Q: What surface does this nanobody cover, and on which protein?

The target sequence is: GFDILLGLDVNKKVKKRIQLSPKKIKGYEVTSKVDLSELTSNVFPEGLPPSYVFVSTQRFKVKKIWDLWRILTIDGRPQIAVTLNGVDKILLFTTTSVINGSQVVTFANPQVKTLFDEGWHQIRLLVTEQDVTLYIDDQQIENKPLHPVLGILINGQTQIGKYSGKEETVQFDVQKLRIYCDP

The starting nanobody is: EVQLVESGGGVVQPGGSLRLSCAASGFTFSDYALYWYRQAAGIERELIASIYSGGSTNYVDSVKGRFTISRDNSENTMYLQMNSLRAEDTGLYYCARLEYDYVWGSYEYFDYWGQGTLVTVSS

Predicted complex (target, then binder):
Amino acid sequence: GFDILLGLDVNKKVKKRIQLSPKKIKGYEVTSKVDLSELTSNVFPEGLPPSYVFVSTQRFKVKKIWDLWRILTIDGRPQIAVTLNGVDKILLFTTTSVINGSQVVTFANPQVKTLFDEGWHQIRLLVTEQDVTLYIDDQQIENKPLHPVLGILINGQTQIGKYSGKEETVQFDVQKLRIYCDP
Amino acid sequence: EVQLVESGGGVVQPGGSLRLSCAASGFTFSDYALYWYRQAAGIERELIASIYSGGSTNYVDSVKGRFTISRDNSENTMYLQMNSLRAEDTGLYYCARLEYDYVWGSYEYFDYWGQGTLVTVSS
């Protein structure tokens, strides 16, 4: 598996910590002044398999559209993205597609709105070759089909916590951001 | 109004060097990644280098090691240092601000281009 927080050196770039107990630091308070970006070839040198699980634990107050995680092409276009749309209170998943190069899956089930209550929530996306399933706080919300995927290009940037289409960092708190791959 | 103005092009011999500049106005410069493209006659524009707001850079293989992209956020200016120039580097060089947004459940792409500066590499 891949720890995206480790891959982007979050422990070195983010000074503010969220302490769960006197003996345990469990998260990072990301400010707008931090740049959480890295070359994709450094984070995913062999790319991503077609099947994987994305897991994140975060809280945020942002009401705009932002990418919790994204992998960009060299010319700055999304290949993979987990997008939180604070305007409509929905989640978008972007991945590659043999049809038109990319595809976007919209999760607009009313239960998705709980992500936007400013509390801590776990997002889990189970991505297979045929579909993607969204779980929020260990509850299955919705399963949606995928067109066959392509591999990713690793010559661009992998980023977390950016406003959609911009390089400006979103202020949010994060405990976990990981990819689990099939064995 | 978003404006991008390239300068620094000219005629140079093979093996020579040039430094291109892209002066930007009309937007918060530090919020955006910026790009250099080039276009040879009869060919579509090709990306050659990118620079992100935090200073991370990417290069296509044909220029890697010879070209260096940089930015000065205090002067709202991006640069391209071109060394070891070859005849195939001849073309019109553009700076660009490329962005996207989610509109109606799909990506919309918004490209802002300068007018270009000509680089000619000839003996």
């Amino acid at each position: 598996g891949f720890d995206i927080l480790l891959g982007l050196d979050v422990n070195k770039k983010v000074k503010k910590r969220i302490q769960l107990s006197p003996k345990k630091i469990k998260g990072y308070e990301v400010t707008s002044k931090v740049d959480l970006s890295e070359l994709t070839s450094n984070v995913f040198p062999e790319g991503l398999p077609p099947s994987y699980v994305f897991v994140s634990t975060q809280r945020f107050k942002v009401k705009k559209i932002w990418d919790l995680w994204r992998i960009l092409t060299i010319d700055g276009r999304p290949q993979i993205a987990v997008t939180l749309n604070g305007v409509d209170k929905i989640l978008l998943f972007t991945t590659t597609s043999v049809i038109n190069g990319s595809q976007v899956v919209t999760f607009a089930n009313p239960q998705v709105k709980t992500l936007f209550d400013e509390g801590w929530h776990q997002i889990r996306l189970l991505v297979t070759e045929q579909d993607v399933t969204l779980y929020i706080d260990d509850q299955q919300i919705e399963n949606k089909p995928l067109h066959p995927v392509l591999g990713i290009l690793i010559n661009g940037q992998t980023q977390i916590g950016k406003y959609s289409g911009k390089e400006e960092t979103v202020q949010f708190d994060v405990q976990k951001l990981r990819i689990y791959c099939d064995p | 109004e978003v404006q991008l103005v390239e300068s620094g092009g000219g005629v140079v011999q093979p093996g020579g060097s040039l430094r291109l500049s892209c002066a930007a106005s009309g937007f918060t410069f530090s919020d955006y990644a910026l790009y250099w493209y080039r276009q040879a006659a009869g060919i579509e524009r090709e990306l050659i280098a990118s620079i992100y707001s935090g200073g991370s850079t990417n290069y296509v293989d044909s220029v890697k090691g010879r070209f260096t992209i940089s930015r000065d956020n205090s002067e709202n200016t991006m640069y391209l240092q071109m060394n070891s120039l070859r005849a195939e580097d001849t073309g019109l060089y553009y700076c660009a601000r490329l962005e996207y947004d989610y509109v109606w459940g799909s990506y919309e792409y918004f490209d802002y281009w300068g007018q270009g500066t000509l680089v000619t590499v000839s003996s």

A: It covers a patch of loops and neighbouring strands on a domain of the human collagen XXI alpha-1 chain. CDR1 and CDR2 meet target loop residues including I74, D75 and E167, while CDR3 reaches over P78 to strand residues such as D67, R70 and L92. All structures and effects here are computed, and none is confirmed by experiment. Numbering is sequential along each chain, with no antibody scheme.

Q: What happens with N58→T/L98→V?

A: Binder N58, in CDR2, rests against target I74 and hydrogen-bonds to Q157 and the backbone of N155. Binder L98, in CDR3, lies against target D75. The modelled interface is about as good as before, so the starting design remains the running best. T58 keeps the I74 contact without the hydrogen bonds, and V98 only grazes the target. Binder S56 picks up a bond to Q157, which may offset the losses.

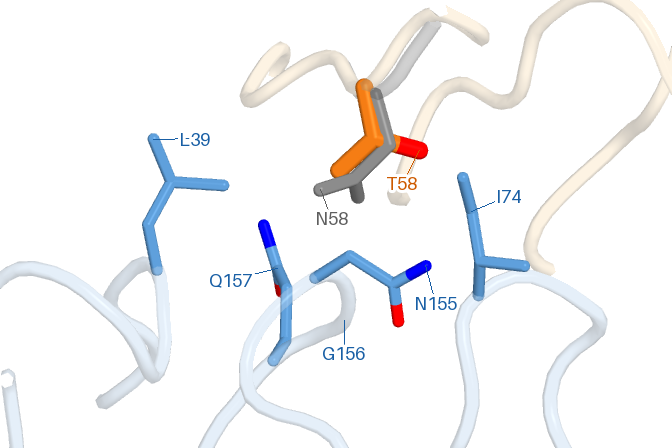
N58→T near target I74, N155 and Q157, with the old side chain gray, the new one orange and target residues blue. Here and below, any dashes link polar atoms that lie close in one sampled model; the text goes by what most predictions agree on, which may be fewer bonds.

Q: And L98→T alone?

A: This replaces the leucine against target D75. It is expected to enhance affinity, and the mutant becomes the running best. T98 hydrogen-bonds to the backbone of D75, so a small side chain with a hydroxyl plausibly suits this polar loop better than leucine does.

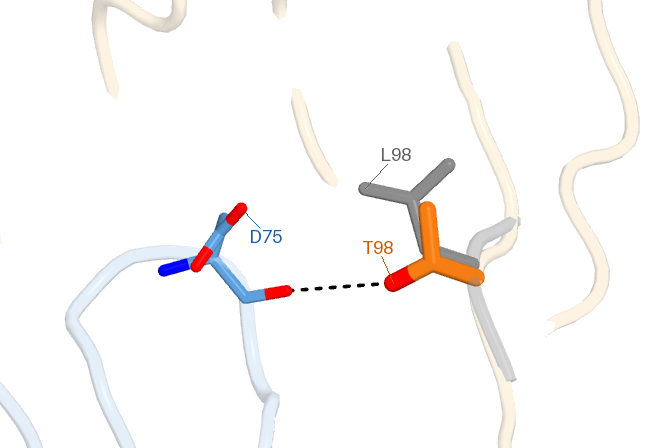
L98→T beside target D75.

Q: What about T98→V/W104→H?

A: Binder T98 holds that backbone bond, while W104 in CDR3 has no stable target contact. The modelled interface deteriorates slightly, and neither mutation is kept. V98 only brushes D75, and H104 finds no partner. Valine resembles threonine in shape but lacks the hydroxyl, which may explain the small loss.

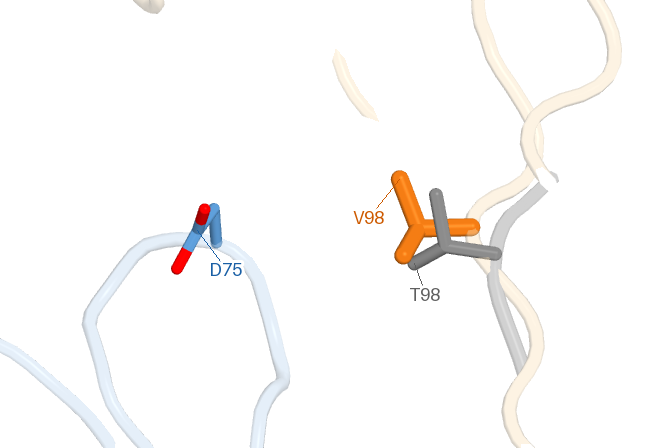
T98→V beside target D75.

Q: How does Y32→E/A33→N/T57→Y/Y100→Q/Y109→F fare?

A: Binder Y32 and A33 lean on target K166 and E167 respectively, T57 skims L39 and Q157, and Y109 covers R77 and P78. Binder Y100 hydrogen-bonds to target D67 and R70, its ring against P78, S164 and G165. This mutant is expected to reduce affinity greatly and is dropped. It cannot be placed reliably on the target, so its contacts are unknown. Losing the well-connected Y100 is a plausible cause, but any of the mutations could contribute.

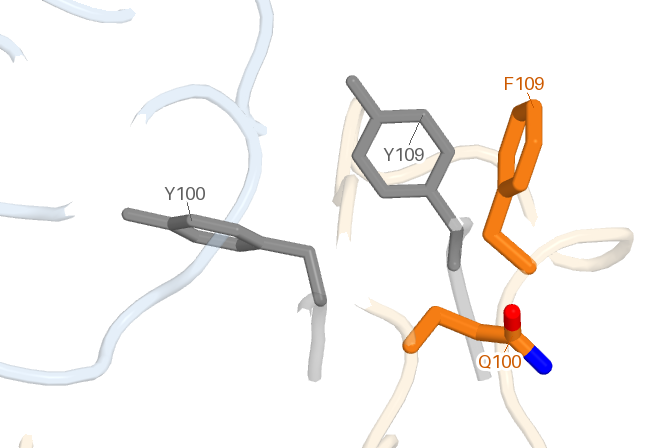
Y100→Q/Y109→F, with the old binder laid onto the new pose and no target residue near enough to draw.

Q: What does S50→T/T98→V do?

A: Binder S50, in CDR2, lightly touches target I74, and T98 bonds to the D75 backbone. The modelled interface deteriorates, so the running best stands. T50 gains a hydrogen bond to the I74 backbone, but V98 cannot bond like threonine, and binder N58 loses its bond to target Q157. The losses seem to outweigh the gain.

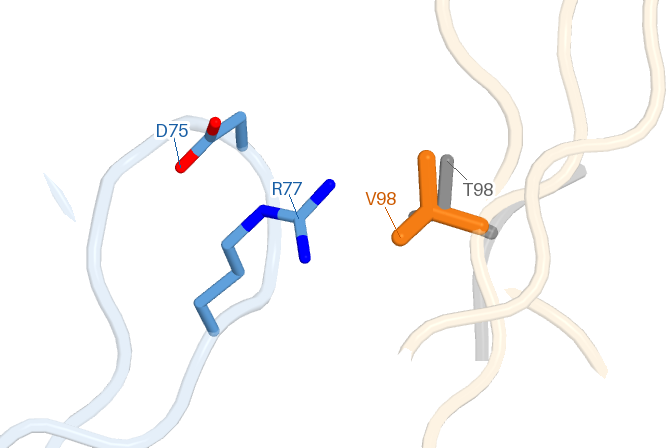
T98→V with target D75 and R77.

Q: And T98→I?

A: Again the starting point is threonine bonded to target D75. Isoleucine is expected to reduce affinity, and T98 stays. I98 makes only glancing contact with target D75 and R77, so its extra hydrocarbon apparently fails to make up for the hydrogen bond.

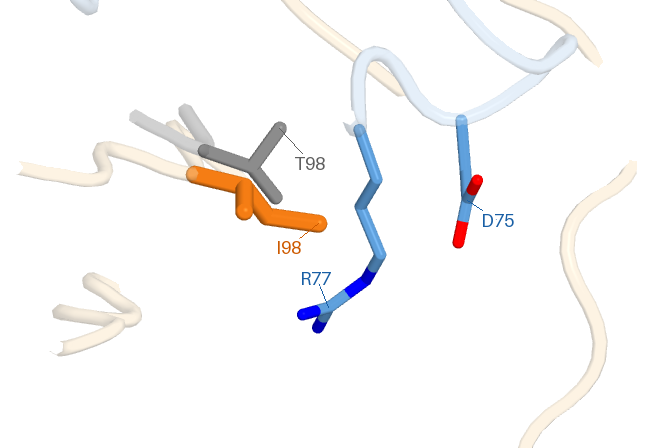
T98→I with target D75 and R77.

Q: What comes of D31→R/T98→V?

A: Binder D31, in CDR1, shares a backbone-to-backbone hydrogen bond with target E167 and sits near the like-charged E168, while T98 bonds to D75. The modelled interface deteriorates sharply, and the pair is discarded. No dependable binding arrangement emerges. Arginine looks like a natural match for E168, and the contacts do not explain the result. Since the earlier V98 mutants lose much less, if anything, suspicion falls on R31.

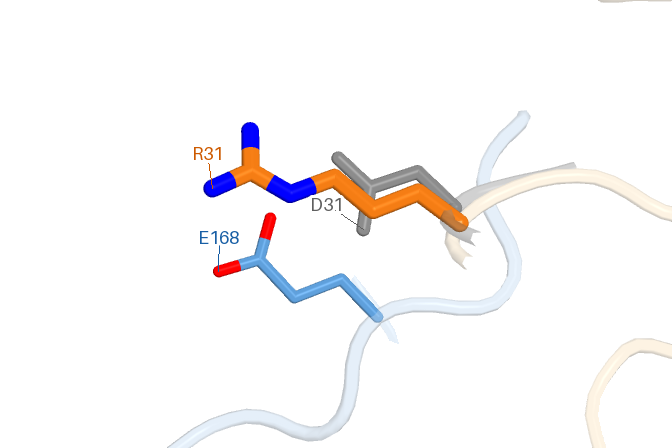
D31→R near target E168.

Q: What about T98→V/D101→R/V103→E/W104→H/S106→T?

A: Of these CDR3 residues, only T98 has a steady target contact, with D75. The combination is expected to enhance affinity and becomes the running best. V98 just grazes D75, and the other new residues have no lasting partner, so contacts offer no explanation. Because T98→V/W104→H alone is slightly unfavorable, the remaining mutations appear to help as a group, perhaps through loop shape.

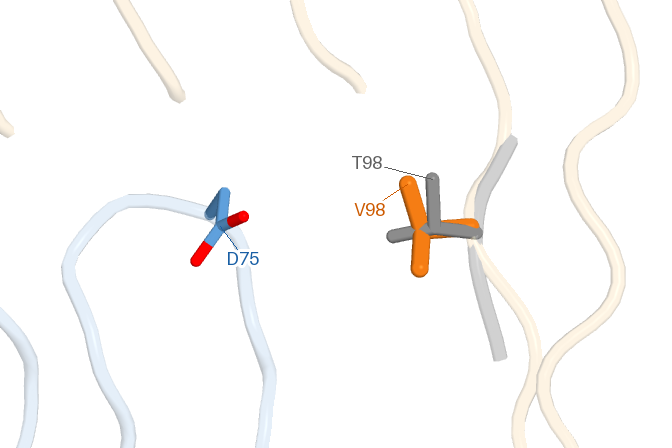
T98→V next to target D75.

Q: And R101→D/E103→T/H104→S?

A: None of these binder residues steadily touches the target. The modelled interface deteriorates, leaving the running best unchanged. The replacements make no steady contact either. Elsewhere, binder Y35 gains contact with target G76, and the backbone of binder G54 loses its hydrogen bond to target D35. The effect is presumably indirect.

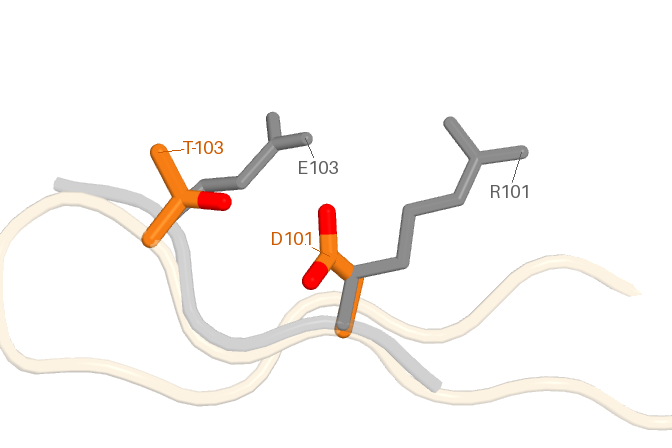
R101→D/E103→T, with no target residue close enough to draw.

Q: How does Y35→H/S53→H/Y59→W/Y100→F turn out?

A: Binder Y35 lies against target D75, S53 against E167, and Y59 faintly meets I74. Y100 bonds to target D67 and R70. These mutations are expected to reduce affinity severely and are not kept. The mutant's placement is too uncertain to read contacts from. Phenylalanine lacks the hydroxyl that lets Y100 bond to charged side chains, a likely cost, although the other mutations prevent a firm assignment.

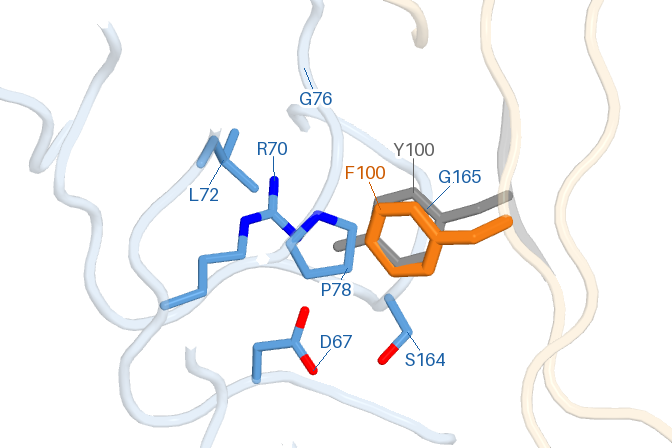
Y100→F among target residues including D67, R70, P78 and S164.

Q: What follows from R101→D/E103→V/H104→W/T106→S/Y109→T?

A: The first four restore starting residues at binder positions that currently have no stable contact. Binder Y109 rests on target R77 and P78. The modelled interface improves, making this the running best, with V98 retained. T109 keeps the R77 contact, and S106 brushes target V104. Binder Y102 now hydrogen-bonds to target D67 and T83, and binder S53 to the E167 backbone, while binder Y107 leaves target V104. A smaller residue at 109 may let CDR3 settle differently, though that mutation is not isolated.

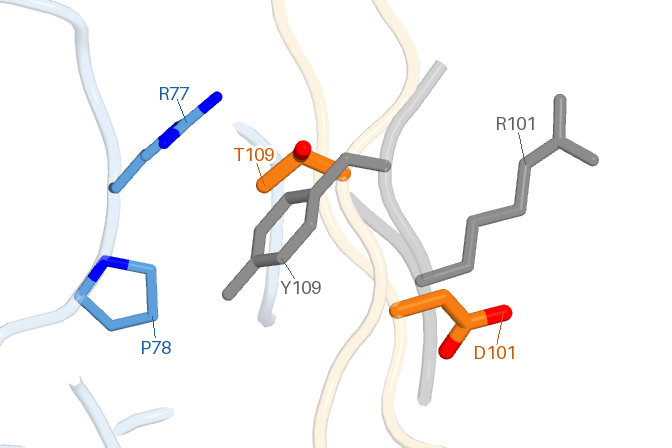
Y109→T/R101→D with target R77 and P78.

Q: What about W104→G/G105→S/T109→Y?

A: Binder W104 has no regular partner, G105 skims target V104, and T109 sits against R77. This mutant is expected to reduce affinity and is set aside. G104 stays free, S105 grazes target V104 and T106, and Y109 still meets R77. Despite gains such as a bond from binder S56 to target Q157, binder Y102 loses its bond to D67, and S53 its bond to E167. Either the returning tyrosine or the shifted glycine could alter how the loop sits.

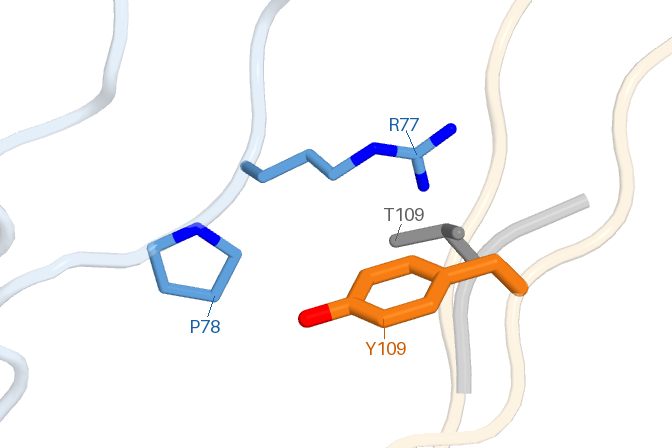
T109→Y beside target R77 and P78.

Q: And Y102→F/T109→Y?

A: Binder Y102 bonds to target D67 and T83 and nestles against T83, L92, V104 and S164, while T109 touches R77. Here the modelled interface deteriorates greatly, so the running best holds. F102 retains L92 and V104 but has no hydroxyl for bonding, and Y109 covers R77 and P78. Binder S53, Y100 and Y107 all lose bonds to the target backbone, though S50 and S56 gain hydrogen bonds. The preceding mutant also carries Y109 and suffers less, which suggests that the Y102 hydroxyl matters.

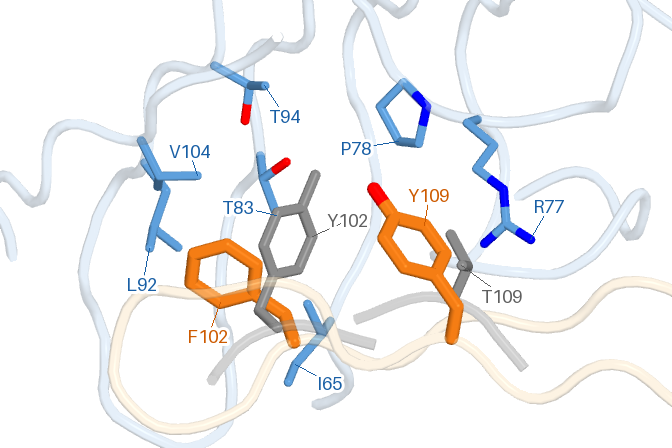
Y102→F/T109→Y with target residues including R77, P78, T83, L92 and V104.

Q: What does A33→S do?

A: Binder A33, in CDR1, sits against target E167. Serine is expected to reduce affinity, so alanine stays. S33 keeps the contact and adds a hydrogen bond to E167, with some further gains elsewhere. However, binder S53, N58 and Y100 lose their bonds to target E167, Q157 and G165 respectively. Satisfying a new hydroxyl may pull other contacts out of line.

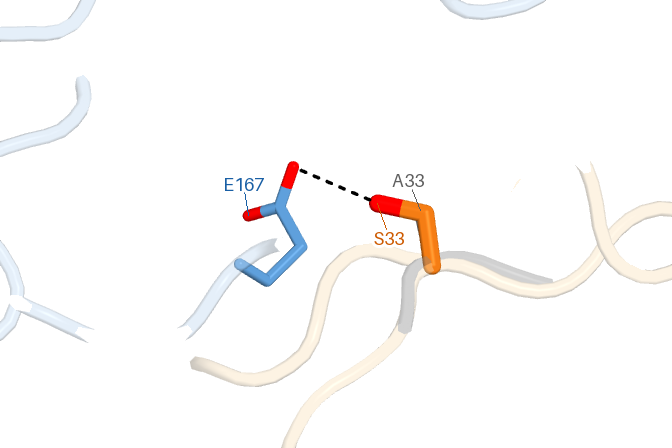
A33→S beside target E167.

Q: Which design is best overall?

A: It is the one carrying L98→V/Y109→T relative to the start. Its modelled interface improves greatly on the original, and that interface is predicted with moderate confidence.

Its sequence is: EVQLVESGGGVVQPGGSLRLSCAASGFTFSDYALYWYRQAAGIERELIASIYSGGSTNYVDSVKGRFTISRDNSENTMYLQMNSLRAEDTGLYYCARVEYDYVWGSYETFDYWGQGTLVTVSS

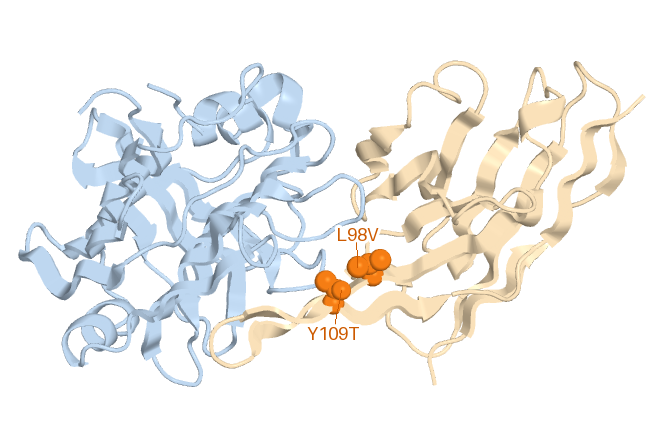
The whole final complex, with the target pale blue, the binder pale orange and the side chains of L98→V/Y109→T as orange spheres.

Q: What does this target want from a binder?

A: The predictions favor tyrosines at binder positions 100 and 102, offering rings to target P78, L92 and V104 and hydroxyls to D67, R70 and T83. Binder Y107 adds contact around P78 and T94. On the target loops, binder Y35, L47 and N58 cover I74 and D75, while D31, A33, Y52 and S53 surround E167.

They also favor compact side chains at binder 98 and 109. Threonine outperforms leucine and isoleucine at 98, and valine serves there in the best design, alongside T109. They weigh against serine at 33 and, less conclusively because the mutations come in groups, against arginine at 31 or replacing Y100 or Y102. Binder positions 101 and 103 to 106 hardly meet the target, yet changes in that stretch can shift predicted affinity, so they are best judged together as a loop.